# Designing a nanobody against spermidine N(1)-acetyltransferase

The target is spermidine N(1)-acetyltransferase from Actinomycetes, an enzyme that acetylates polyamines. Its site combines a highly charged helix, an adjoining sheet and nearby loops.

Target sequence: MMHDRRSLAPAAELPLETKRLRLRLHDADDAGWLHELYSRPDVARYLLDEPWTEDVTRDKLAERLARTGLDEDRGALALVIEHEGVAIGDVALWLTDHEHRQGEIGWVLDPAHGGRGLATEAVRAVLTLGFEHYTLHRVTAQMDARNSASAALARRVGFRLEAHHVQDWFSKGEWTDTLIYALLASEYVGAGRSAGTSGPLG

Starting nanobody: QVQLVEYGGGSVQAGGYLRLSCVASGSISRIYLMGWYRQAPGKERELVASITNARFTFYADSVKGRFTISRDNAKNTVYLQMNSLKPEDTAVYYCAASLNVLDGYRYWGQGTQVTVSS

Modelled complex:
């Protein structure tokens, strides 16, 4: 019987270690810090959700505990961003089209840890997983157009702005705009690689 | 803005079956995850099952093997087939939708009552 060769690879080796970060799977002890982070209005301002209640936190943690890789029956990878042993946010990569290797990435970082390139470092590590380990063809990122920090991050890691949907989403009592960024495997430049060292001249 | 409407609730005896459906309308191209939650009187709401737009599924342990979630993207409809129903399955069942892995469920239906008598 022919096996579907578009199944993604087994779960990546976790946690991921970067220069300053440890990106690990969720565990049951994450409820407290998730609630503290996501219940804050400044964190939830540009998310599609209201600030999280304890009930929502419990539901979302249950979902995240199951999201351990893009392979076979899981379809999503949800990671905790740890800096110096402290959870400061999260990052997730999930399939939007399994057959054709398309995914979407999202991230939330505690604003108290912003401005230091930590979210960028986390996103790059996850994009490395997506393109190099899971061989994704395309990854998108979506955000409220007012979320200038996330838009700047997307541009820094190489995403192209593909769409700006004007007043396409009603959120928190107002009509909002959506930005959609995309990155193709052919546009992706892996961490630690430079065009001059591995590529031909011209 | 997404609107969700549930159908198919009702009363059955233990061992019976029901099929719930939830029809989504509005700006549905952005829906990543649809699912079913339930809440019995005096209890916390709990996730029952969910399905992504790529058709990856999740089931709570309490329903695994008895309930099946499926999704018809052409009809913007998610279904919950509930077999081998038990009195413990009695609850209001809510359809819910989420736009990504990190956000909570943003859109909820009005709920439909399922009653399983012994």
């Amino acid at each position: 019987m022919m096996h579907d060769r578009r199944s993604l690879a087994p779960a990546a080796e976790l946690p991921l270690e970067t220069k300053r970060l440890r990106l690990r799977l969720h565990d049951a002890d994450d409820a407290g810090w998730l609630h503290e982070l996501y219940s804050r209005p400044d964190v939830a301002r540009y998310l599609l959700d209201e600030p999280w209640t304890e009930d929502v936190t419990r539901d979302k943690l249950a979902e995240r505990l199951a999201r351990t890789g893009l392979d076979e029956d899981r379809g999503a990878l949800a990671l905790v961003i740890e800096h110096e042993g402290v959870a400061i946010g999260d990052v997730a990569l999930w399939l939007t089209d399994h057959e054709h290797r398309q995914g979407e990435i999202g991230w939330v970082l505690d604003p108290a840890h912003g401005g230091r390139g930590l979210a960028t470092e986390a996103v790059r590590a996850v994009l490395t997983l997506g393109f190099e380990h899971y061989t994704l063809h395309r990854v998108t990122a979506q955000m409220d157009a007012r979320n200038s920090a996330s838009a700047a991050l997307a541009r820094r890691v190489g995403f192209r702005l593909e769409a700006h949907h004007v007043q396409d989403w009603f959120s928190k009592g107002e009509w909002t705009d959506t930005l959609i960024y995309a990155l193709l495997a052919s546009e992706y430049v892996g961490a630690g690689r430079s065009a001059g060292t591995s590529g031909p001249l011209g | 803005q997404v609107q969700l409407v549930e159908y198919g609730g009702g009363s059955v005896q233990a061992g019976g079956y029901l099929r719930l459906s939830c029809v989504a309308s509005g700006s549905i191209s952005r829906i990543y995850l649809m699912g079913w939650y339930r809440q019995a009187p005096g209890k916390e709401r709990e996730l029952v099952a969910s399905i992504t737009n790529a058709r990856f599924t999740f089931y709570a342990d309490s329903v695994k093997g008895r309930f099946t979630i499926s999704r018809d993207n052409a009809k913007n409809t998610v279904y919950l087939q509930m077999n081998s129903l038990k009195p413990e399955d009695t609850a209001v069942y809510y359809c819910a939708a989420s736009l990504n892995v990190l956000d909570g469920y943003r859109y909820w239906g009005q709920g439909t009552q399922v009653t399983v008598s012994s």

Residues are numbered sequentially along each chain, without an antibody numbering scheme, and belong to the binder unless marked as the target's. All structures and binding effects here come from computation, not laboratory measurement.

At the start, CDR3 reaches target L48, K60, A92 and W94, CDR1 meets target W94 and W169, and CDR2 and the framework lie along the helix around target E63. Each mutant is built on the running best, initially this design.

## 1. S50→L

The predicted binding outcome for S50→L, compared with the running best, is a wash. In CDR2, serine hydrogen-bonds to target E63, whereas leucine rests against it. Packing may offset the lost bond, and serine stays.

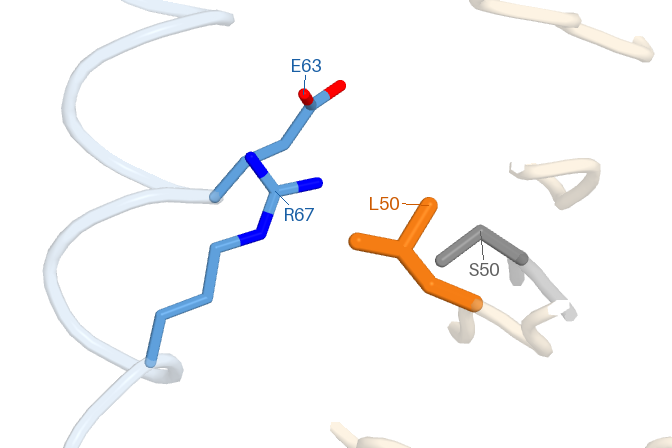
S50→L beside target E63 and R67, with the old side chain gray, the new one orange and target residues blue. Here and below, any dashes link polar atoms that lie close in one sampled model; only those that persist from model to model count as bonds in the text.

## 2. R106→Q

When R106→Q is applied, predicted binding strengthens. This CDR3 arginine touches target L48 and hydrogen-bonds to its backbone. Glutamine gives up the bond but contacts both target L48 and W169, suggesting that a shorter, neutral side chain suits this hydrophobic patch. The mutant becomes the running best.

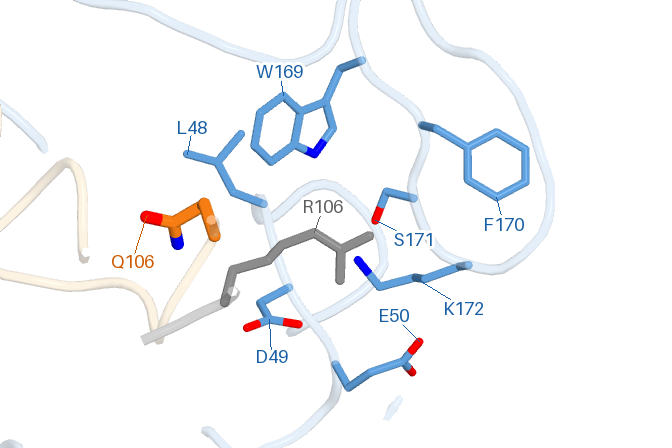
R106→Q near target L48, D49 and W169.

## 3. S98→G, L102→D, Y105→W

For the mutant combining S98→G, L102→D and Y105→W, predicted affinity falls sharply. No reliable binding arrangement emerges. Before these CDR3 swaps, S98 and Y105 engage target K60, and L102 sits against target D90, A92, G106 and W107. Burying aspartate near another acid could be costly, but the three effects cannot be separated.

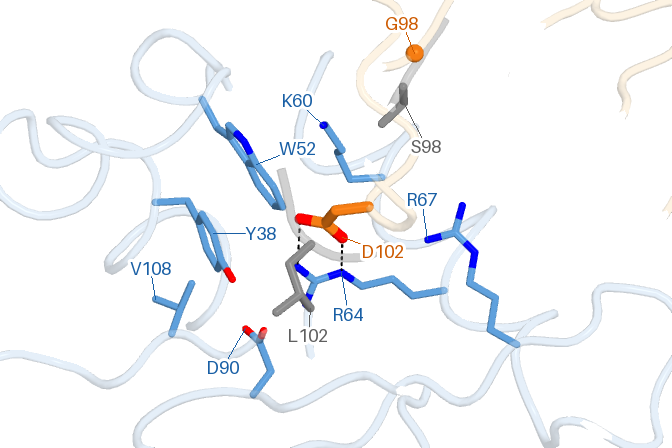
L102→D and S98→G near target K60, R64 and D90.

## 4. S50→K

The computed outcome for S50→K is a large loss. Lysine might be expected to pair with target E63, yet it finds no stable partner. The binder shifts, and S98 and N100 lose their hydrogen bonds to target K60. Since leucine is tolerated, the trouble may be lysine's charge or extra length.

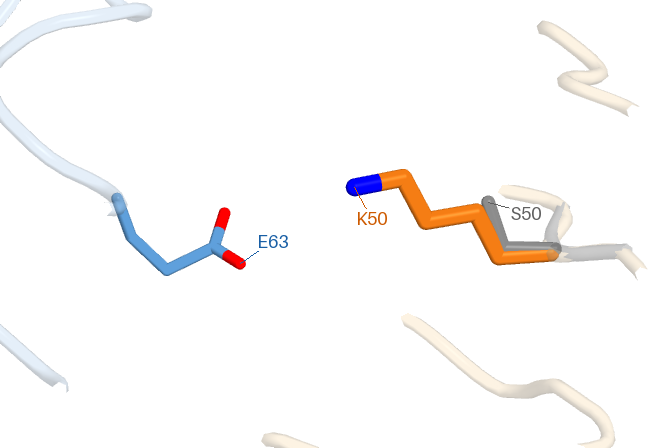
S50→K near target E63, with the old binder overlaid on the new pose.

## 5. L99→H

With L99→H, modelled binding remains about the same. Histidine keeps this CDR3 position against target L48 and also reaches W169 beside it. The patch seems to accept a ring as readily as leucine, which is retained.

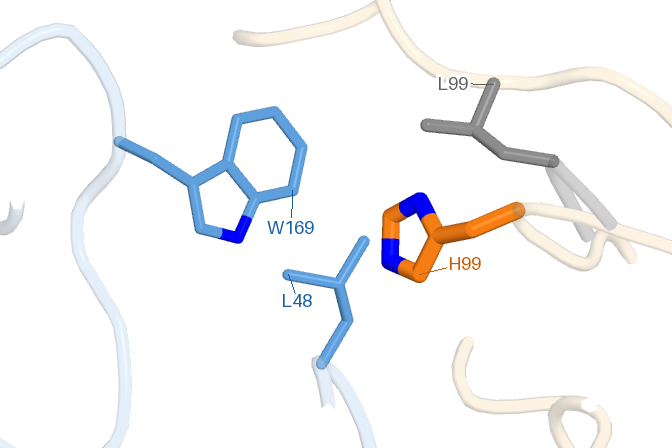
L99→H beside target L48 and W169.

## 6. T52→Y, F56→W, L102→A

For T52→Y, F56→W and L102→A together, predicted affinity drops steeply. The mutant cannot be placed with confidence. In CDR2, T52 and F56 only graze target R67, while CDR3's L102 nestles against the target's sheet. Added bulk in CDR2 or a cavity left by alanine could each be responsible.

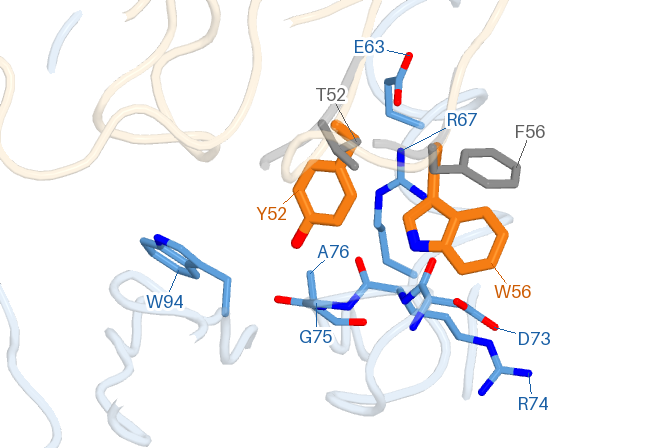
F56→W and T52→Y near target R67, D73 and W94, with the mutant overlaid on the earlier design's pose.

## 7. Y32→H

The predicted result of Y32→H is a loss. Both rings lie against target W94 from CDR1, so the contacts offer little explanation. The smaller, more polar histidine may cover the tryptophan less well.

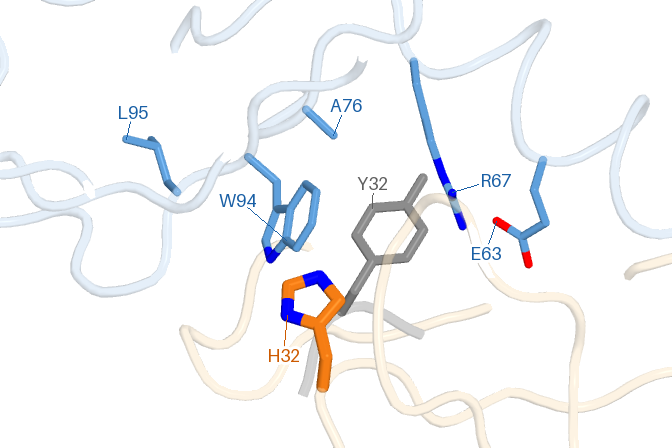
Y32→H near target W94 and L95.

## 8. F58→D

When F58→D is applied, binding is expected to weaken. This CDR2 phenylalanine just brushes target A62, and aspartate holds no lasting contact. The hydrogen bonds from S50 to target E63 and from S98 to target K60 also disappear, so the ring may help seat the binder on the helix.

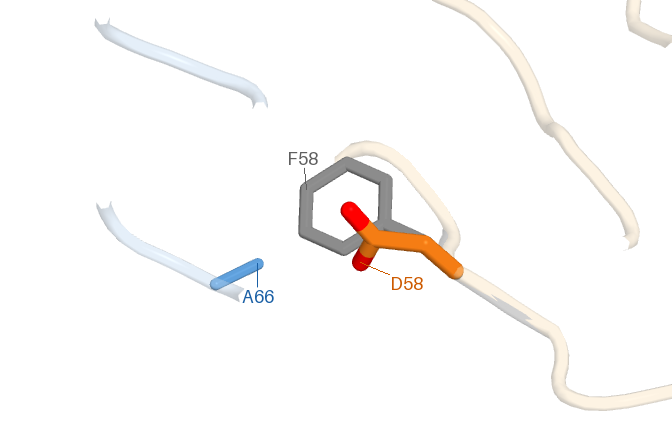
F58→D near target A66, with the old binder overlaid on the new pose.

## 9. V101→L

For the V101→L mutant, predicted affinity rises substantially. Leucine keeps valine's contacts with target A92 and W94, reaches target R67, and gains a backbone hydrogen bond to target K60. The longer CDR3 side chain probably fills the space between helix and sheet better. This is the new running best.

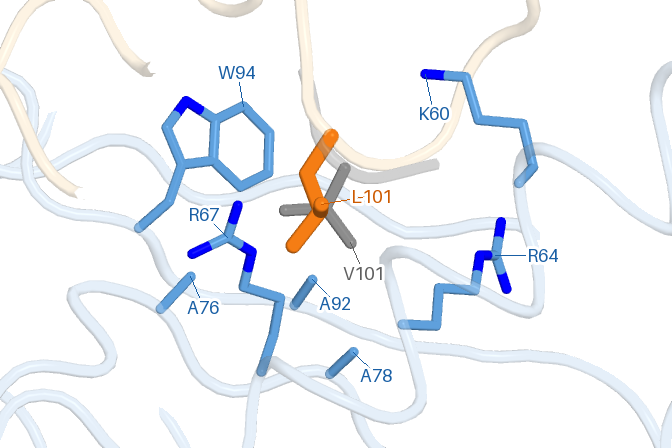
V101→L among target K60, R67, A92 and W94.

## 10. Y32→F, S50→G, L99→I

The computed outcome for Y32→F, S50→G and L99→I is a heavy loss. F32 still meets target W94, and I99 still meets target L48 and W169. Glycine cannot make serine's bond to target E63, and L33, F58 and S98 lose helix contacts. An empty space at position 50 is a plausible but unisolated cause.

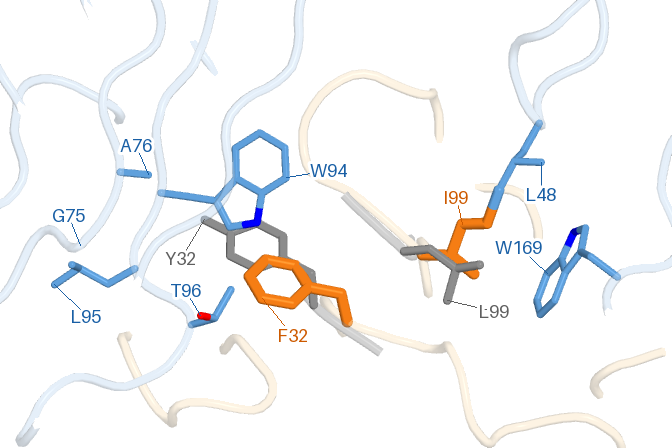
Y32→F and L99→I near target L48, W94 and W169.

## 11. Y105→F

With Y105→F, predicted binding weakens. Tyrosine lies against target D59 and K60, whereas phenylalanine has just a backbone hydrogen bond to the latter. N100 also loses its bond to that lysine. The hydroxyl may help position the ring on this charged surface.

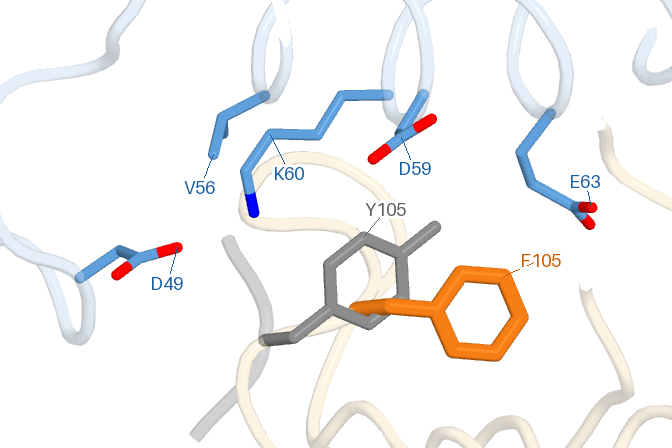
Y105→F near target D59, K60 and E63.

## 12. L99→N, N100→T, Y105→T

For L99→N, N100→T and Y105→T combined, modelled affinity falls a long way. N99 keeps target W169 but loses target L48, whose backbone now bonds to T105. Positions 100, 101, 103 and 105 all let go of target K60, although G104 picks it up. CDR3 appears to rearrange, and no single swap can be blamed.

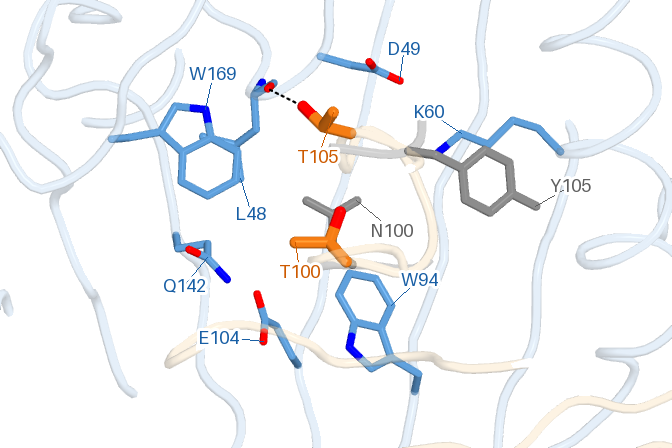
Y105→T and N100→T near target L48, K60 and W94.

## 13. L33→I

The predicted outcome for L33→I is a loss. In CDR1, leucine rests on target E63, while isoleucine only skims target E63 and R67. S98 and N100 lose their bonds to target K60. Branching closer to the backbone may fit less well against the helix.

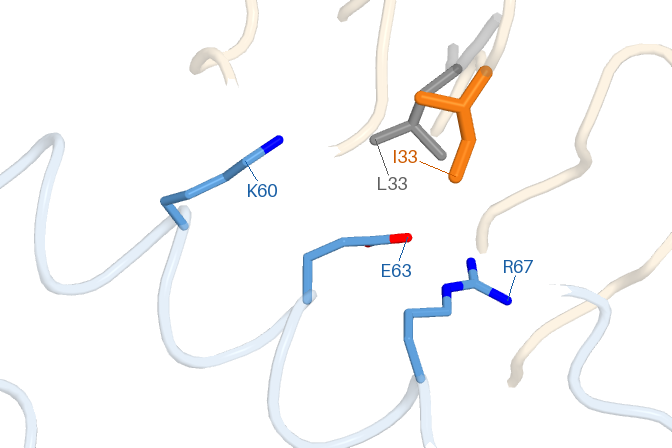
L33→I near target K60, E63 and R67.

## 14. Y32→R, D103→G, G104→A

When Y32→R, D103→G and G104→A are applied, binding is predicted to strengthen. R32 leaves target W94 for a salt bridge with target E104 and a hydrogen bond to target Q142. G103 sheds aspartate's contacts with target L47 and L48 but keeps the backbone bond to target K60. Where G104 scarcely meets the target, A104 rests on target W52 and bonds through its backbone to target D49. This mutant alone cannot apportion the credit, and all three swaps enter the running best.

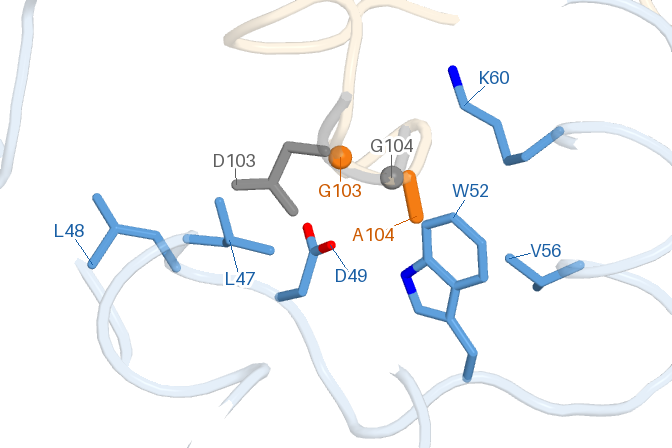
D103→G and G104→A near target L48, D49, W52 and K60.

## 15. F58→A

For the F58→A mutant, computed affinity falls sharply. The ring now spans target A62, E63 and A66, whereas alanine makes only glancing contact with target A66 and R67. Together with the aspartate result, this suggests that the helix face needs a large nonpolar partner.

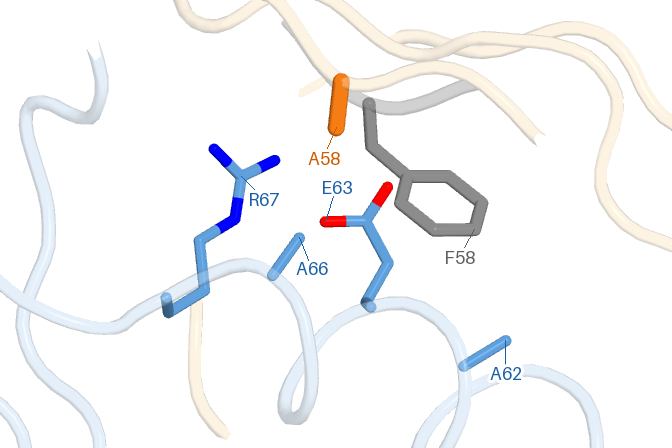
F58→A beside target A62, E63 and A66.

## 16. R32→Y

The predicted outcome for R32→Y is a loss. Tyrosine returns to target W94, giving up the salt bridge to target E104 and the bond to target Q142. This reversal isolates position 32: with G103 and A104 present, arginine contributes, probably through those polar partners.

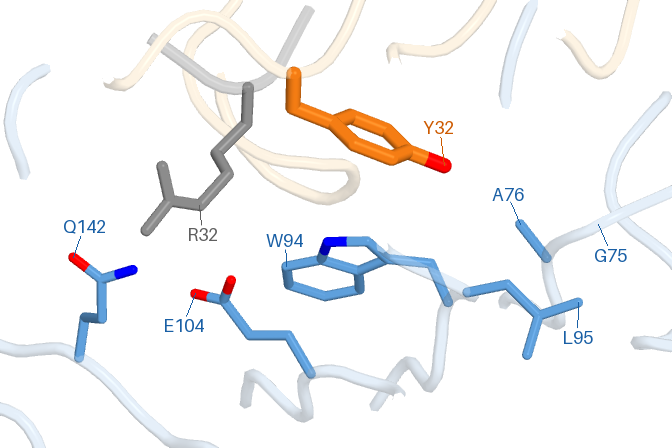
R32→Y near target W94, E104 and Q142.

## 17. R30→W

With R30→W, modelled binding weakens greatly. This CDR1 arginine touches target W169 and hydrogen-bonds to target T178. Tryptophan touches both and adds target L48 and D168, but loses the bond. Wider contact may not make up for removing a flexible, positive group near acidic target D168.

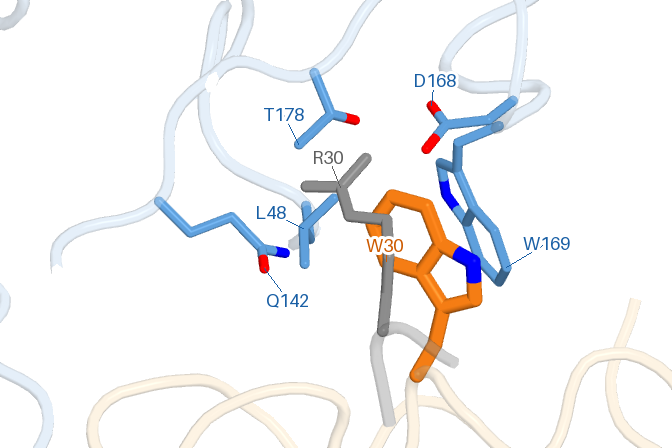
R30→W near target D168, W169 and T178.

## 18. A54→T

For the A54→T mutant, predicted affinity stays about level. In CDR2, alanine touches target T96, and threonine extends across target L95 to H98. F56 loses target H98 and F58 loses target A66, which may cancel the benefit. Alanine stays.

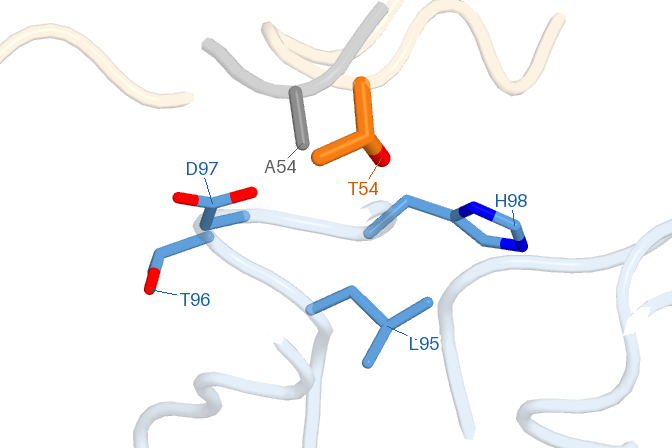
A54→T beside target L95, T96, D97 and H98.

## What the target wants

The best design is mutant 14, carrying Y32→R, V101→L, D103→G, G104→A and R106→Q. It has a confidently modelled interface and is predicted to bind far better than the start.

Final sequence: QVQLVEYGGGSVQAGGYLRLSCVASGSISRIRLMGWYRQAPGKERELVASITNARFTFYADSVKGRFTISRDNAKNTVYLQMNSLKPEDTAVYYCAASLNLLGAYQYWGQGTQVTVSS

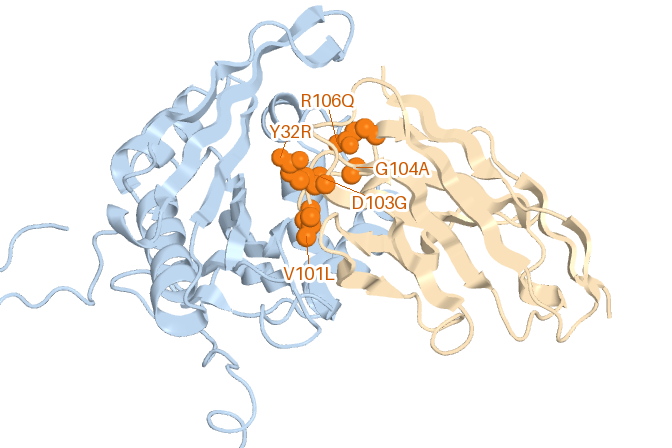
The final complex, with the target pale blue, the binder pale orange and side chains that differ from the start as orange spheres.

In CDR3, the predictions favor leucine at 101 against target R67 and W94, tyrosine at 105 on the charged helix, and neutral glutamine at 106. Leucine or histidine at 99 suits target L48 and W169. L102 sits against the target's sheet and G103 and A104 accompany a gain, though none of these is tested alone.

In CDR1, they favor arginine at 30 near target T178 and at 32 for target E104 and Q142. Along the helix, they favor leucine at 33, serine or leucine at 50, and phenylalanine at 58.

They argue against lysine at 50, tryptophan at 30, histidine at 32, isoleucine at 33, small or acidic residues at 58, and removing the hydroxyl at 105. Extra contacts or a nearby opposite charge do not guarantee a predicted gain, and several losses coincide with a disturbed hold on target K60 and E63.